# Mutations in a nanobody directed at an Aha1-like protein

The target was an Activator of Hsp90 ATPase homologue 1/2-like C-terminal domain-containing protein from unclassified Chloroflexota.

Target sequence: MAVETKVIERVITIDAPPATVFRLLTDPAQYVRWKGKLAELEPQPGGKFRVEFASTKDIAAGKYVEVIRDRRVVFTWGWEGNEMVPPGSSTVEIDLEPTGSGTRLRLVHRGLPDGAVTSHTEGWDYFLPRLVDVGAGREPREAPEAEAKR

Starting nanobody, numbered sequentially: EVQLVESGGGLVQPGGSLRLSCAASGRTSIFASMGWYRQAPGKGRELVAGIRGFSGNTGYADSVKGRFTISRDNAKNTLYLQMNSLRPEDTAVYYCAFKDFSYLSDDDDEYAYWGQGTLVTVSS

In silico complex, binder last:
């Protein structure tokens, strides 16, 4: 039985030039301002992509596939120790386009099994707004919460 | 204020099964890490099973591997523990715990919220 695989796609606008956004994606010290606690990033084809999330102890890992300065970053993705989405099992593609005073960022995450699409969509819907905030010089927003009952 | 309510405990014969539930109400992160702990009479609280908030990776105490399964339902904000092949040494009060999403804490043992517990008794 074939498993249908869906693609996650998001387009956002960041009030920063492409070089700034590119550094937020590829420089470990900049990356952790919006995502993760510790990043090990070697942004060239075959280079390491590894991000630790201290609060959950999760480790996202993969390898860079394509890196074009200020324009495009492609890396593989998965979770260390995860059978459904192991490291290298899916691919994240990010394209940057200058737009007036800012950057249009297109993110595509492919190759996730159907059972992982919803959780990874929720993850990107949390982290991409934080990237927008940091890019604009704002404090990154907090995690979404369940509605409080009084 | 977050409240955790465990249910599903009870009296069961050795070899039997139980399913524990932990329903959370109030403000929690959709990325909360969650776990089940247990405390037998006269003993300390021990980790039974956990699930990590982002990856969904699970971990188990050696004493329950292959017999217990942790799972979560984010839509219902509910954590489950399926307990199969129960033994008398599994007798304990079982507690659920949620750790809210935080970049400030590196300690797996620092859960922010705890339930009041549900008793599981496995008797011959």
């Amino acid at each position: 039985m074939a498993v249908e695989t869906k693609v996650i796609e998001r387009v956002i606008t960041i009030d920063a030039p492409p070089a700034t956004v590119f550094r937020l994606l590829t420089d470990p010290a900049q990356y952790v301002r919006w995502k993760g606690k510790l990043a090990e990033l070697e942004p060239q084809p075959g280079g390491k992509f590894r991000v630790e999330f201290a609060s959950t102890k999760d480790i996202a890992a993969g390898k860079y596939v394509e890196v074009i300065r200020d324009r495009r970053v492609v890396f593989t993705w998965g979770w260390e120790g995860n059978e459904m989405v192991p490291p290298g099992s899916s691919t994240v593609e990010i394209d940057l386009e200058p737009t007036g005073s800012g950057t249009r960022l297109r993110l595509v995450h492919r190759g996730l099994p159907d059972g992982a699409v919803t959780s990874h969509t929720e993850g990107w819907d949390y982290f991409l707004p934080r990237l927008v905030d940091v890019g604009a010089g704002r404090e990154p927003r907090e995690a979404p919460e369940a509605e409080a009952k009084r | 204020e977050v409240q955790l309510v465990e249910s599903g405990g009870g009296l069961v014969q050795p070899g039997g099964s139980l399913r524990l539930s932990c329903a959370a109400s109030g403000r929690t992160s959709i990325f909360a890490s969650m776990g089940w702990y247990r405390q037998a009479p006269g003993k300390g609280r021990e980790l039974v099973a956990g699930i990590r908030g982002f990856s969904g990776n699970t971990g188990y105490a050696d004493s329950v591997k292959g017999r217990f399964t942790i799972s979560r339902d984010n839509a219902k904000n509910t954590l489950y523990l399926q307990m199969n092949s129960l033994r008398p040494e599994d007798t304990a009060v079982y507690y659920c715990a949620f750790k809210d999403f935080s970049y400030l804490s590196d300690d797996d043992d620092e859960y922010a919220y705890w339930g009041q517990g549900t008793l599981v008794t496995v008797s011959s």

None of these binders was made or assayed; all structures and effects on binding are predictions.

1. S105A and A112L, both in the binder's CDR3, left predicted affinity essentially unchanged. S105 had only grazed target A54, and neither new side chain made a lasting contact, so little was at stake. The starting nanobody remained the best design so far.

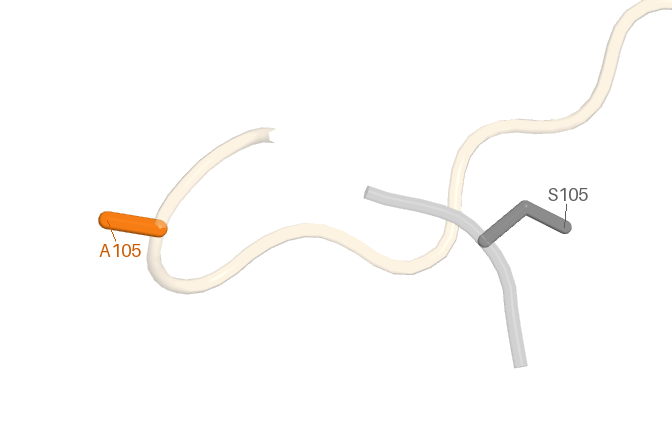
S105A, with the old binder laid onto the new pose, the old side chain gray and the new orange; target residues, blue in close-ups, are too distant to appear here. Dashes in these pictures mark polar contacts in a single prediction; the description keeps to bonds found in a majority of the models.

2. The mutant carrying S33Q in CDR1 and S55N in CDR2 was predicted to bind far worse. It had no reliable placement on the target. Binder S33 had been peripheral, whereas binder S55 had hydrogen-bonded to target D58 and N82 while resting against W79. Asparagine may have been too large for that site, although the mutations were not separated.

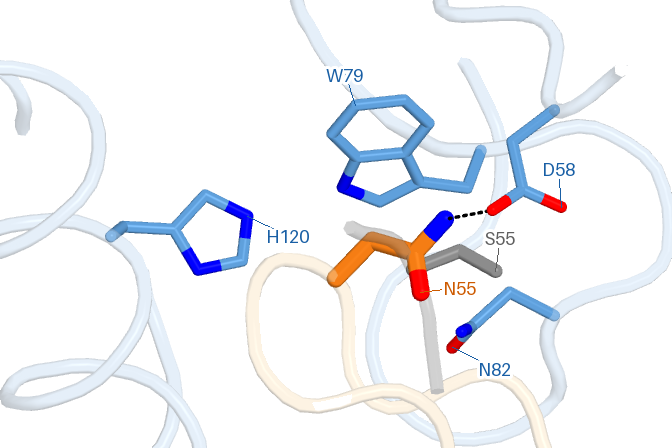
S55N with target D58, W79, N82 and H120.

3. Together, D100P and L104S in CDR3 were predicted to stabilize the complex. Neither old residue had held a contact, and their replacements only brushed the target. Nearby, however, binder K99 and Y103 gained hydrogen bonds to the backbone of target S55 and K35, and binder D106 formed a salt bridge with target K37, while binder F101 left target A143. Proline restricts the backbone, so the pair may have favored a better-fitting loop shape. Both mutations were carried forward.

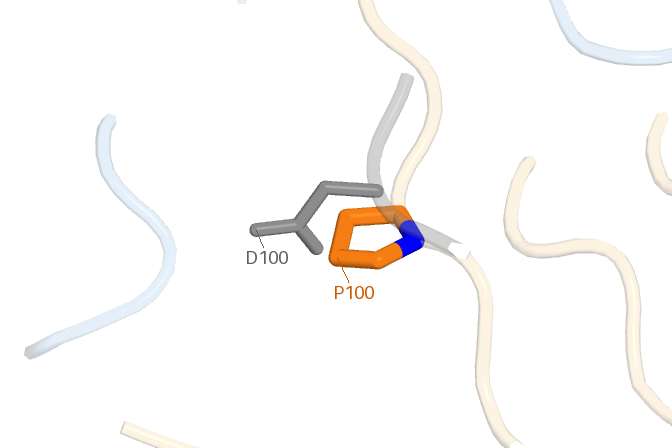
D100P, with no target residue near enough to be drawn.

4. With R27N in CDR1 and F54Q and N57Q in CDR2, predicted affinity was much lower. No dependable pose emerged. Binder F54 had nestled among target F53, T56, D58, W79 and F127, a largely aromatic site probably ill suited to polar glutamine. Disturbing the hydrogen bonds from binder N57 to target E80 and N82 could also have contributed.

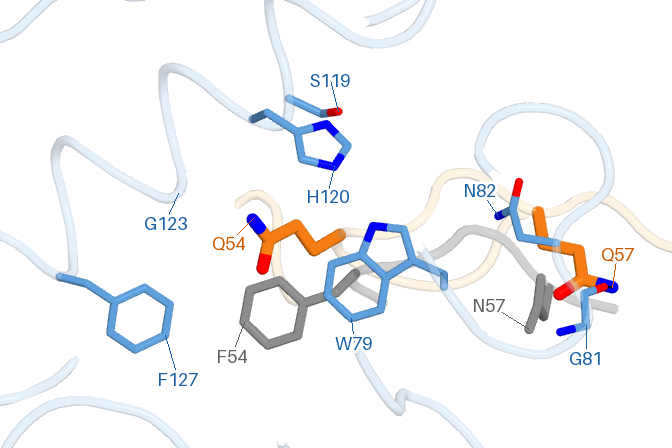
F54Q and N57Q with target W79, G81, N82, S119, H120, G123 and F127.

5. R52K and S55K in CDR2 were predicted to destabilize the complex severely. The binder could not be placed with confidence. Its R52 had lain against target K57 and D58, bonding to the K57 backbone. Although lysine complements aspartate in charge, it plausibly did not fit where binder S55 had met target D58 and W79.

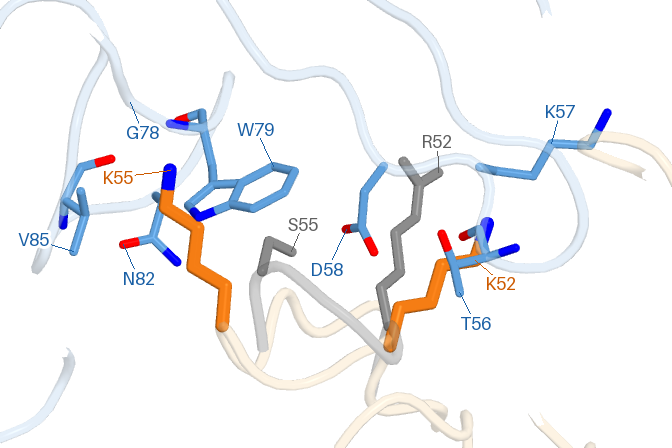
S55K and R52K, laid onto the earlier pose, with target T56, K57, D58, W79 and N82.

6. Combining I30M in CDR1 with N57D in CDR2 gave far lower predicted affinity. The pose was uncertain. Binder I30 had touched target E122, and binder N57 had bonded to target N82 and the E80 backbone. Aspartate lacks asparagine's hydrogen-bond donor and would bring negative charge to an acidic region, a possible explanation.

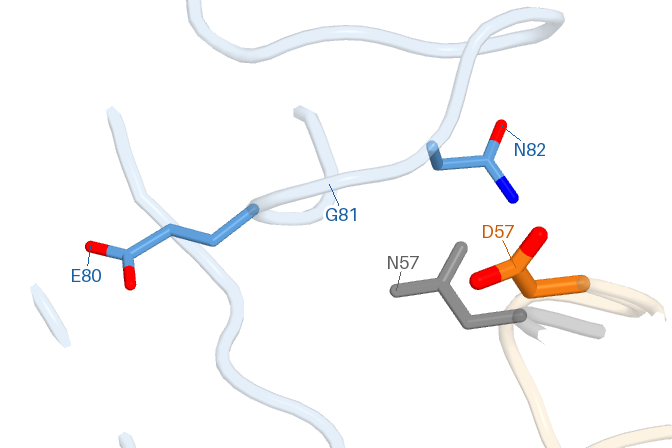
N57D with target E80, G81 and N82.

7. A mutant with S55A in CDR2 and F101Y and D108E in CDR3 was predicted to bind much worse. Binder A55 kept its backbone hydrogen bonds but had no hydroxyl to offer target D58. The ring at binder position 101 moved from target Y126 to T56 and A143, while position 108 stayed marginal. The missing hydroxyl was a plausible cause, though not an isolated one.

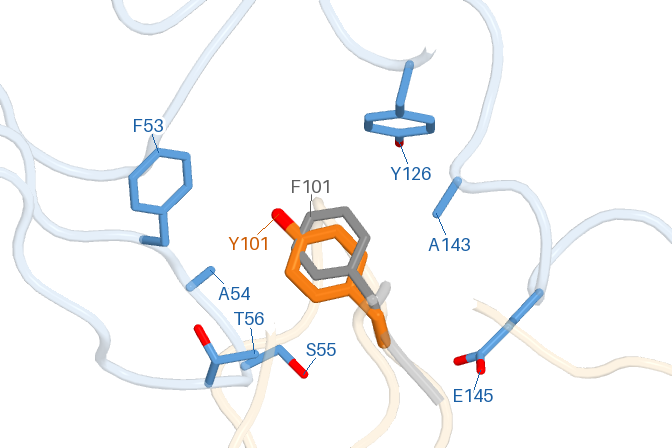
F101Y with target S55, T56, Y126 and A143.

8. Predicted affinity held about level with S104D and S105A in CDR3. Binder position 104 lost a faint contact with target E142, and position 105 gained one with target A54. Neither mutation was retained.

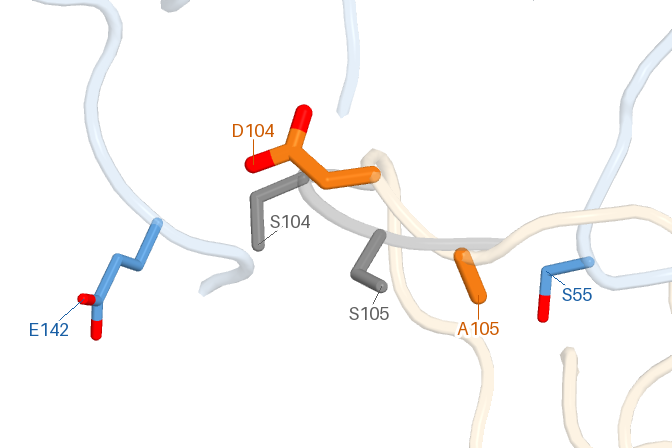
S105A and S104D with target S55 and E142.

9. N57L in CDR2 and Y113F in CDR3 were predicted to destabilize the complex. The leucine leaned on target G81 but could not reproduce asparagine's hydrogen bonds to E80 and N82, and binder K99 let go of target S55. Since binder position 113 made no sustained contact either way, N57L was the likelier cause.

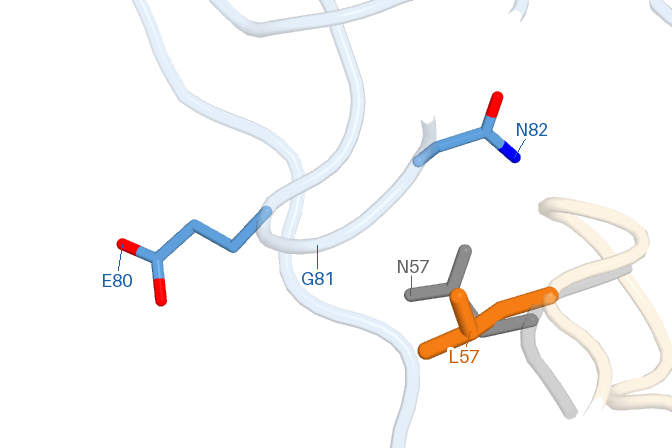
N57L with target E80, G81 and N82.

10. Pairing S33Q in CDR1 with R52G in CDR2 lowered predicted affinity. The glutamine stayed peripheral, while glycine gave up arginine's hold on target K57 and scarcely reached D58. Binder K99 and S102 also lost hydrogen bonds to target S55, suggesting that the disturbance spread to CDR3.

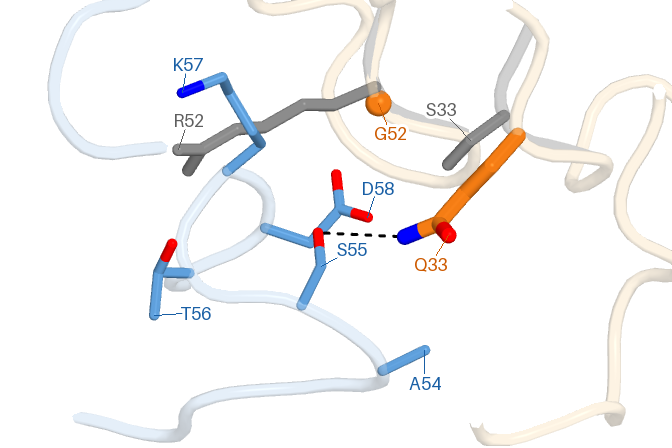
R52G and S33Q with target A54, S55, T56, K57 and D58.

11. I30L in CDR1 and D108Y in CDR3 made no appreciable difference to predicted binding. Binder residue 30 traded target E122 for P144 and A146, apparently an even exchange, and residue 108 lost only a glancing contact with target K57. The best design so far was still mutant 3.

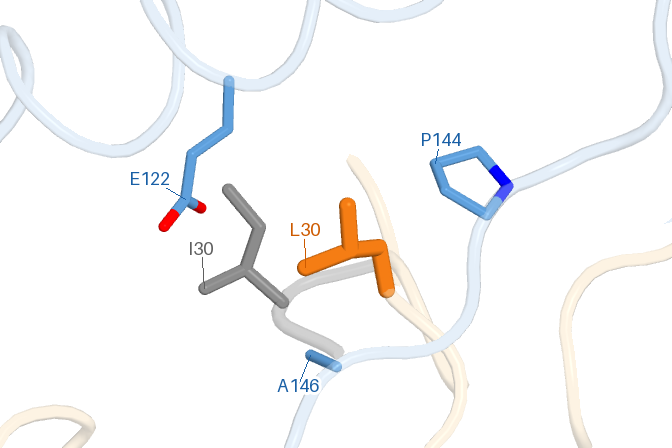
I30L, with the old binder laid onto the new pose, beside target E122, P144 and A146.

12. The mutant combining S29F in CDR1, R52S in CDR2 and S105D in CDR3 was predicted to bind better. Binder S52 replaced arginine's contacts with a hydrogen bond to target D58, which glycine had not provided. Binder D105 engaged target A54 and S55, bonding to the latter's backbone, although the salt bridge from binder D106 to target K37 disappeared. Binder F29 stayed clear of the target, so the new polar contacts were the likelier source of the gain. All three mutations were kept.

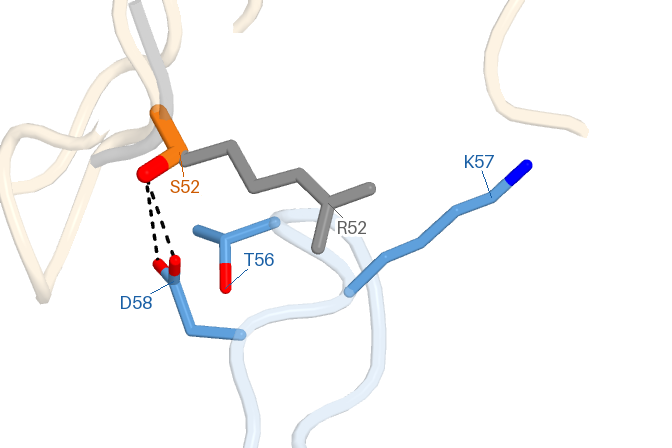
R52S with target T56, K57 and D58.

13. Predicted affinity fell with F101Y and D105F in CDR3. Binder F105 lost aspartate's contacts with target A54 and S55, its side chain being unable to make the hydrogen bond. The pose shifted, leaving binder Y101 among target F53, A54, Y126 and F127. This extra aromatic packing apparently did not compensate.

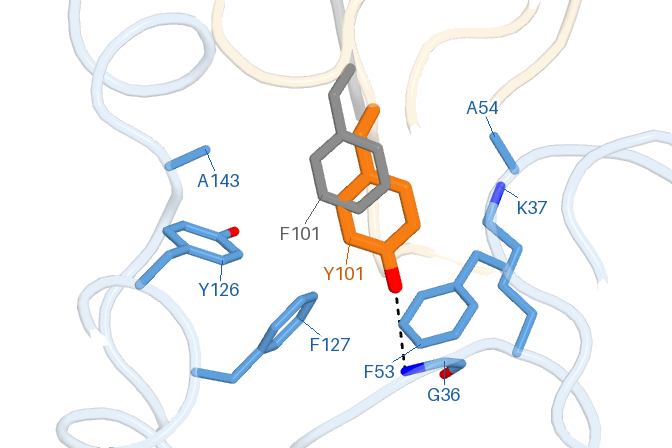
F101Y with target F53, A54, Y126 and F127.

14. R27L in CDR1 and N57L in CDR2 were predicted to destabilize the complex greatly. No trustworthy pose was found. Leucine again removed the amide that had bonded to target E80 and N82. Losing binder R27, which had rested on target A146, may have added to the cost.

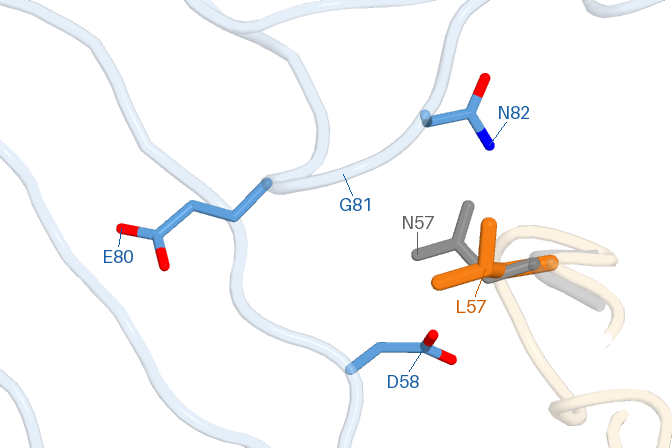
N57L with target D58, E80, G81 and N82.

15. With S52N in CDR2 and S102L in CDR3, the nanobody was predicted to bind far worse. Binder N52 still hydrogen-bonded to target D58, but residue 102 moved from beside target A54 and S55 to A146 as the pose shifted. The larger side chains may have forced this rearrangement, though the contacts alone did not explain so large a loss.

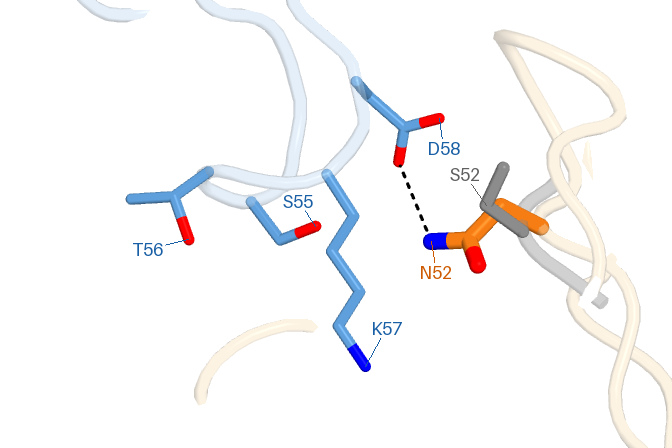
S52N with target S55, T56, K57 and D58.

16. F101Y and Y103D in CDR3 raised predicted affinity. Binder Y103 had spread across target W34, K35, G36, F127 and R130, with hydrogen bonds to the target backbone. Aspartate instead formed a salt bridge with target R130 and a hydrogen bond to Y126. Binder Y101 exchanged target Y126 for T56 and F127, and its backbone bonded to target E145. F101Y had also appeared in two losing mutants, so the gain may have come from D103 or the combination. Both mutations were adopted.

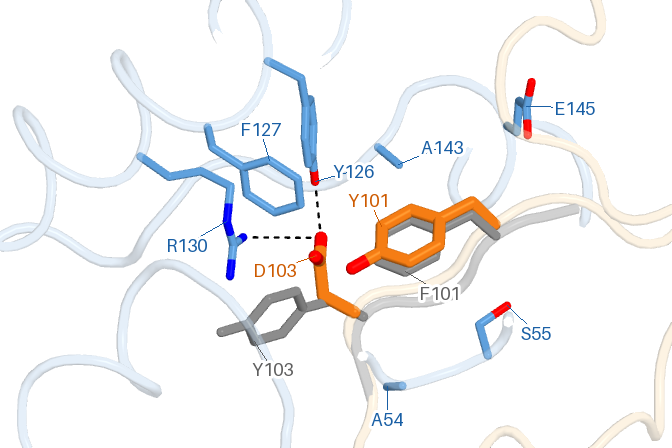
Y103D and F101Y with target S55, Y126, F127, R130 and E145.

17. The mutant bearing S33P in CDR1 and Y113S in CDR3 was predicted to bind worse. Proline made fuller contact with target T56, and serine lost tyrosine's slight touch on target A148. Binder I30 and P100 both parted from target E145, and binder Y101 from target F127, suggesting an indirect effect on loop positioning.

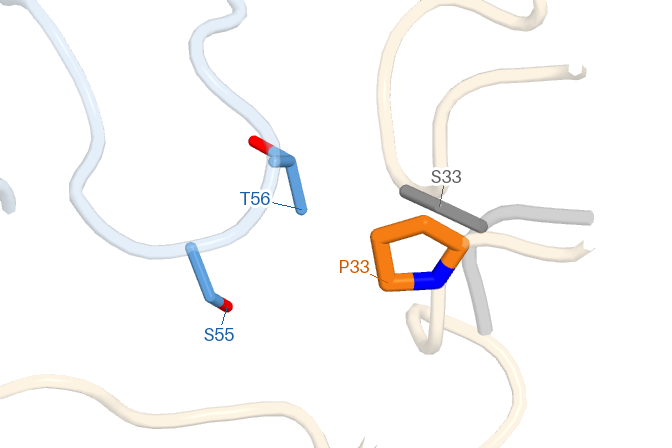
S33P with target S55 and T56.

18. Predicted affinity dropped sharply with F31Y in CDR1 and N57S in CDR2. Binder Y31 gained a hydrogen bond to the backbone of target E122 but lost contact with target G123, and the CDR1 backbone bonds to target E145 disappeared. The shorter binder S57 reached target N82 but no longer E80. Either mutation could have been responsible.

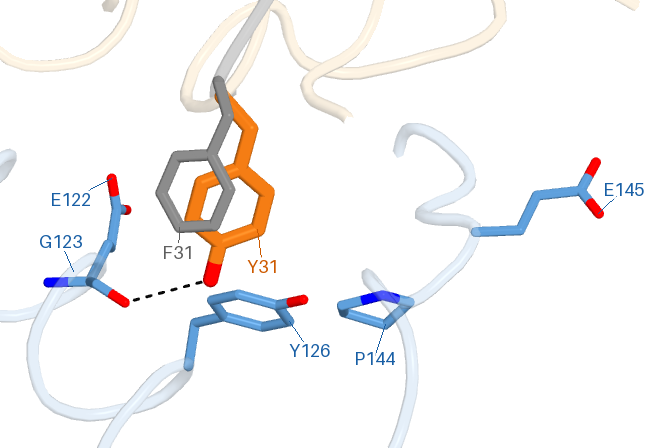
F31Y with target E122, G123, Y126, P144 and E145.

Mutant 16 was the best design overall and was predicted to bind far better than the starting nanobody. It carried S29F, R52S, D100P, F101Y, Y103D, L104S and S105D, and its interface was modelled with confidence.

Final sequence: EVQLVESGGGLVQPGGSLRLSCAASGRTFIFASMGWYRQAPGKGRELVAGISGFSGNTGYADSVKGRFTISRDNAKNTLYLQMNSLRPEDTAVYYCAFKPYSDSDDDDDEYAYWGQGTLVTVSS

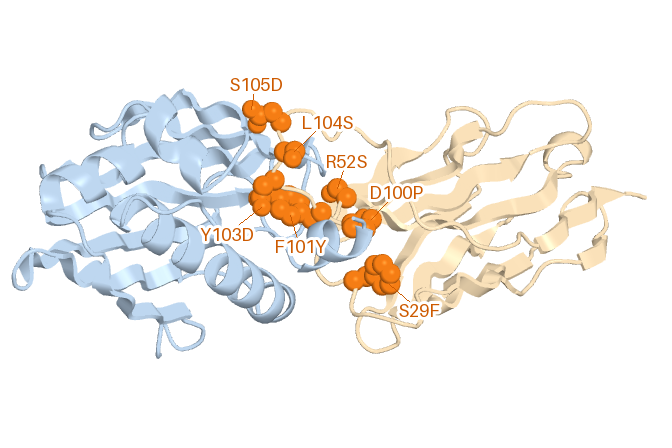
The final complex, with the target pale blue, the binder pale orange and side chains that differ from the start as orange spheres.

The predictions favored a closely fitted CDR2: an aromatic F54 among target F53, W79 and F127, small hydroxyl side chains at binder positions 52 and 55 for target D58, and asparagine at binder position 57 for target E80 and N82. In CDR1 they favored F31 against the target helix bearing E122, G123 and Y126, with the loop's backbone bonded to target E145. The preferred CDR3 combined P100 and Y101 with an acidic residue 103 facing target R130, a small S102 bonded through its backbone to target S55, and D105, which finally lay against target K37.

Every mutant that replaced binder F54, S55 or N57 had lower predicted affinity, although each carried other mutations too. With the same caveat, the predictions argued against glycine at binder position 52 and bulky hydrophobic residues at 102 or 105, while the substitutions tried at the peripheral positions 104 and 112 were tolerated.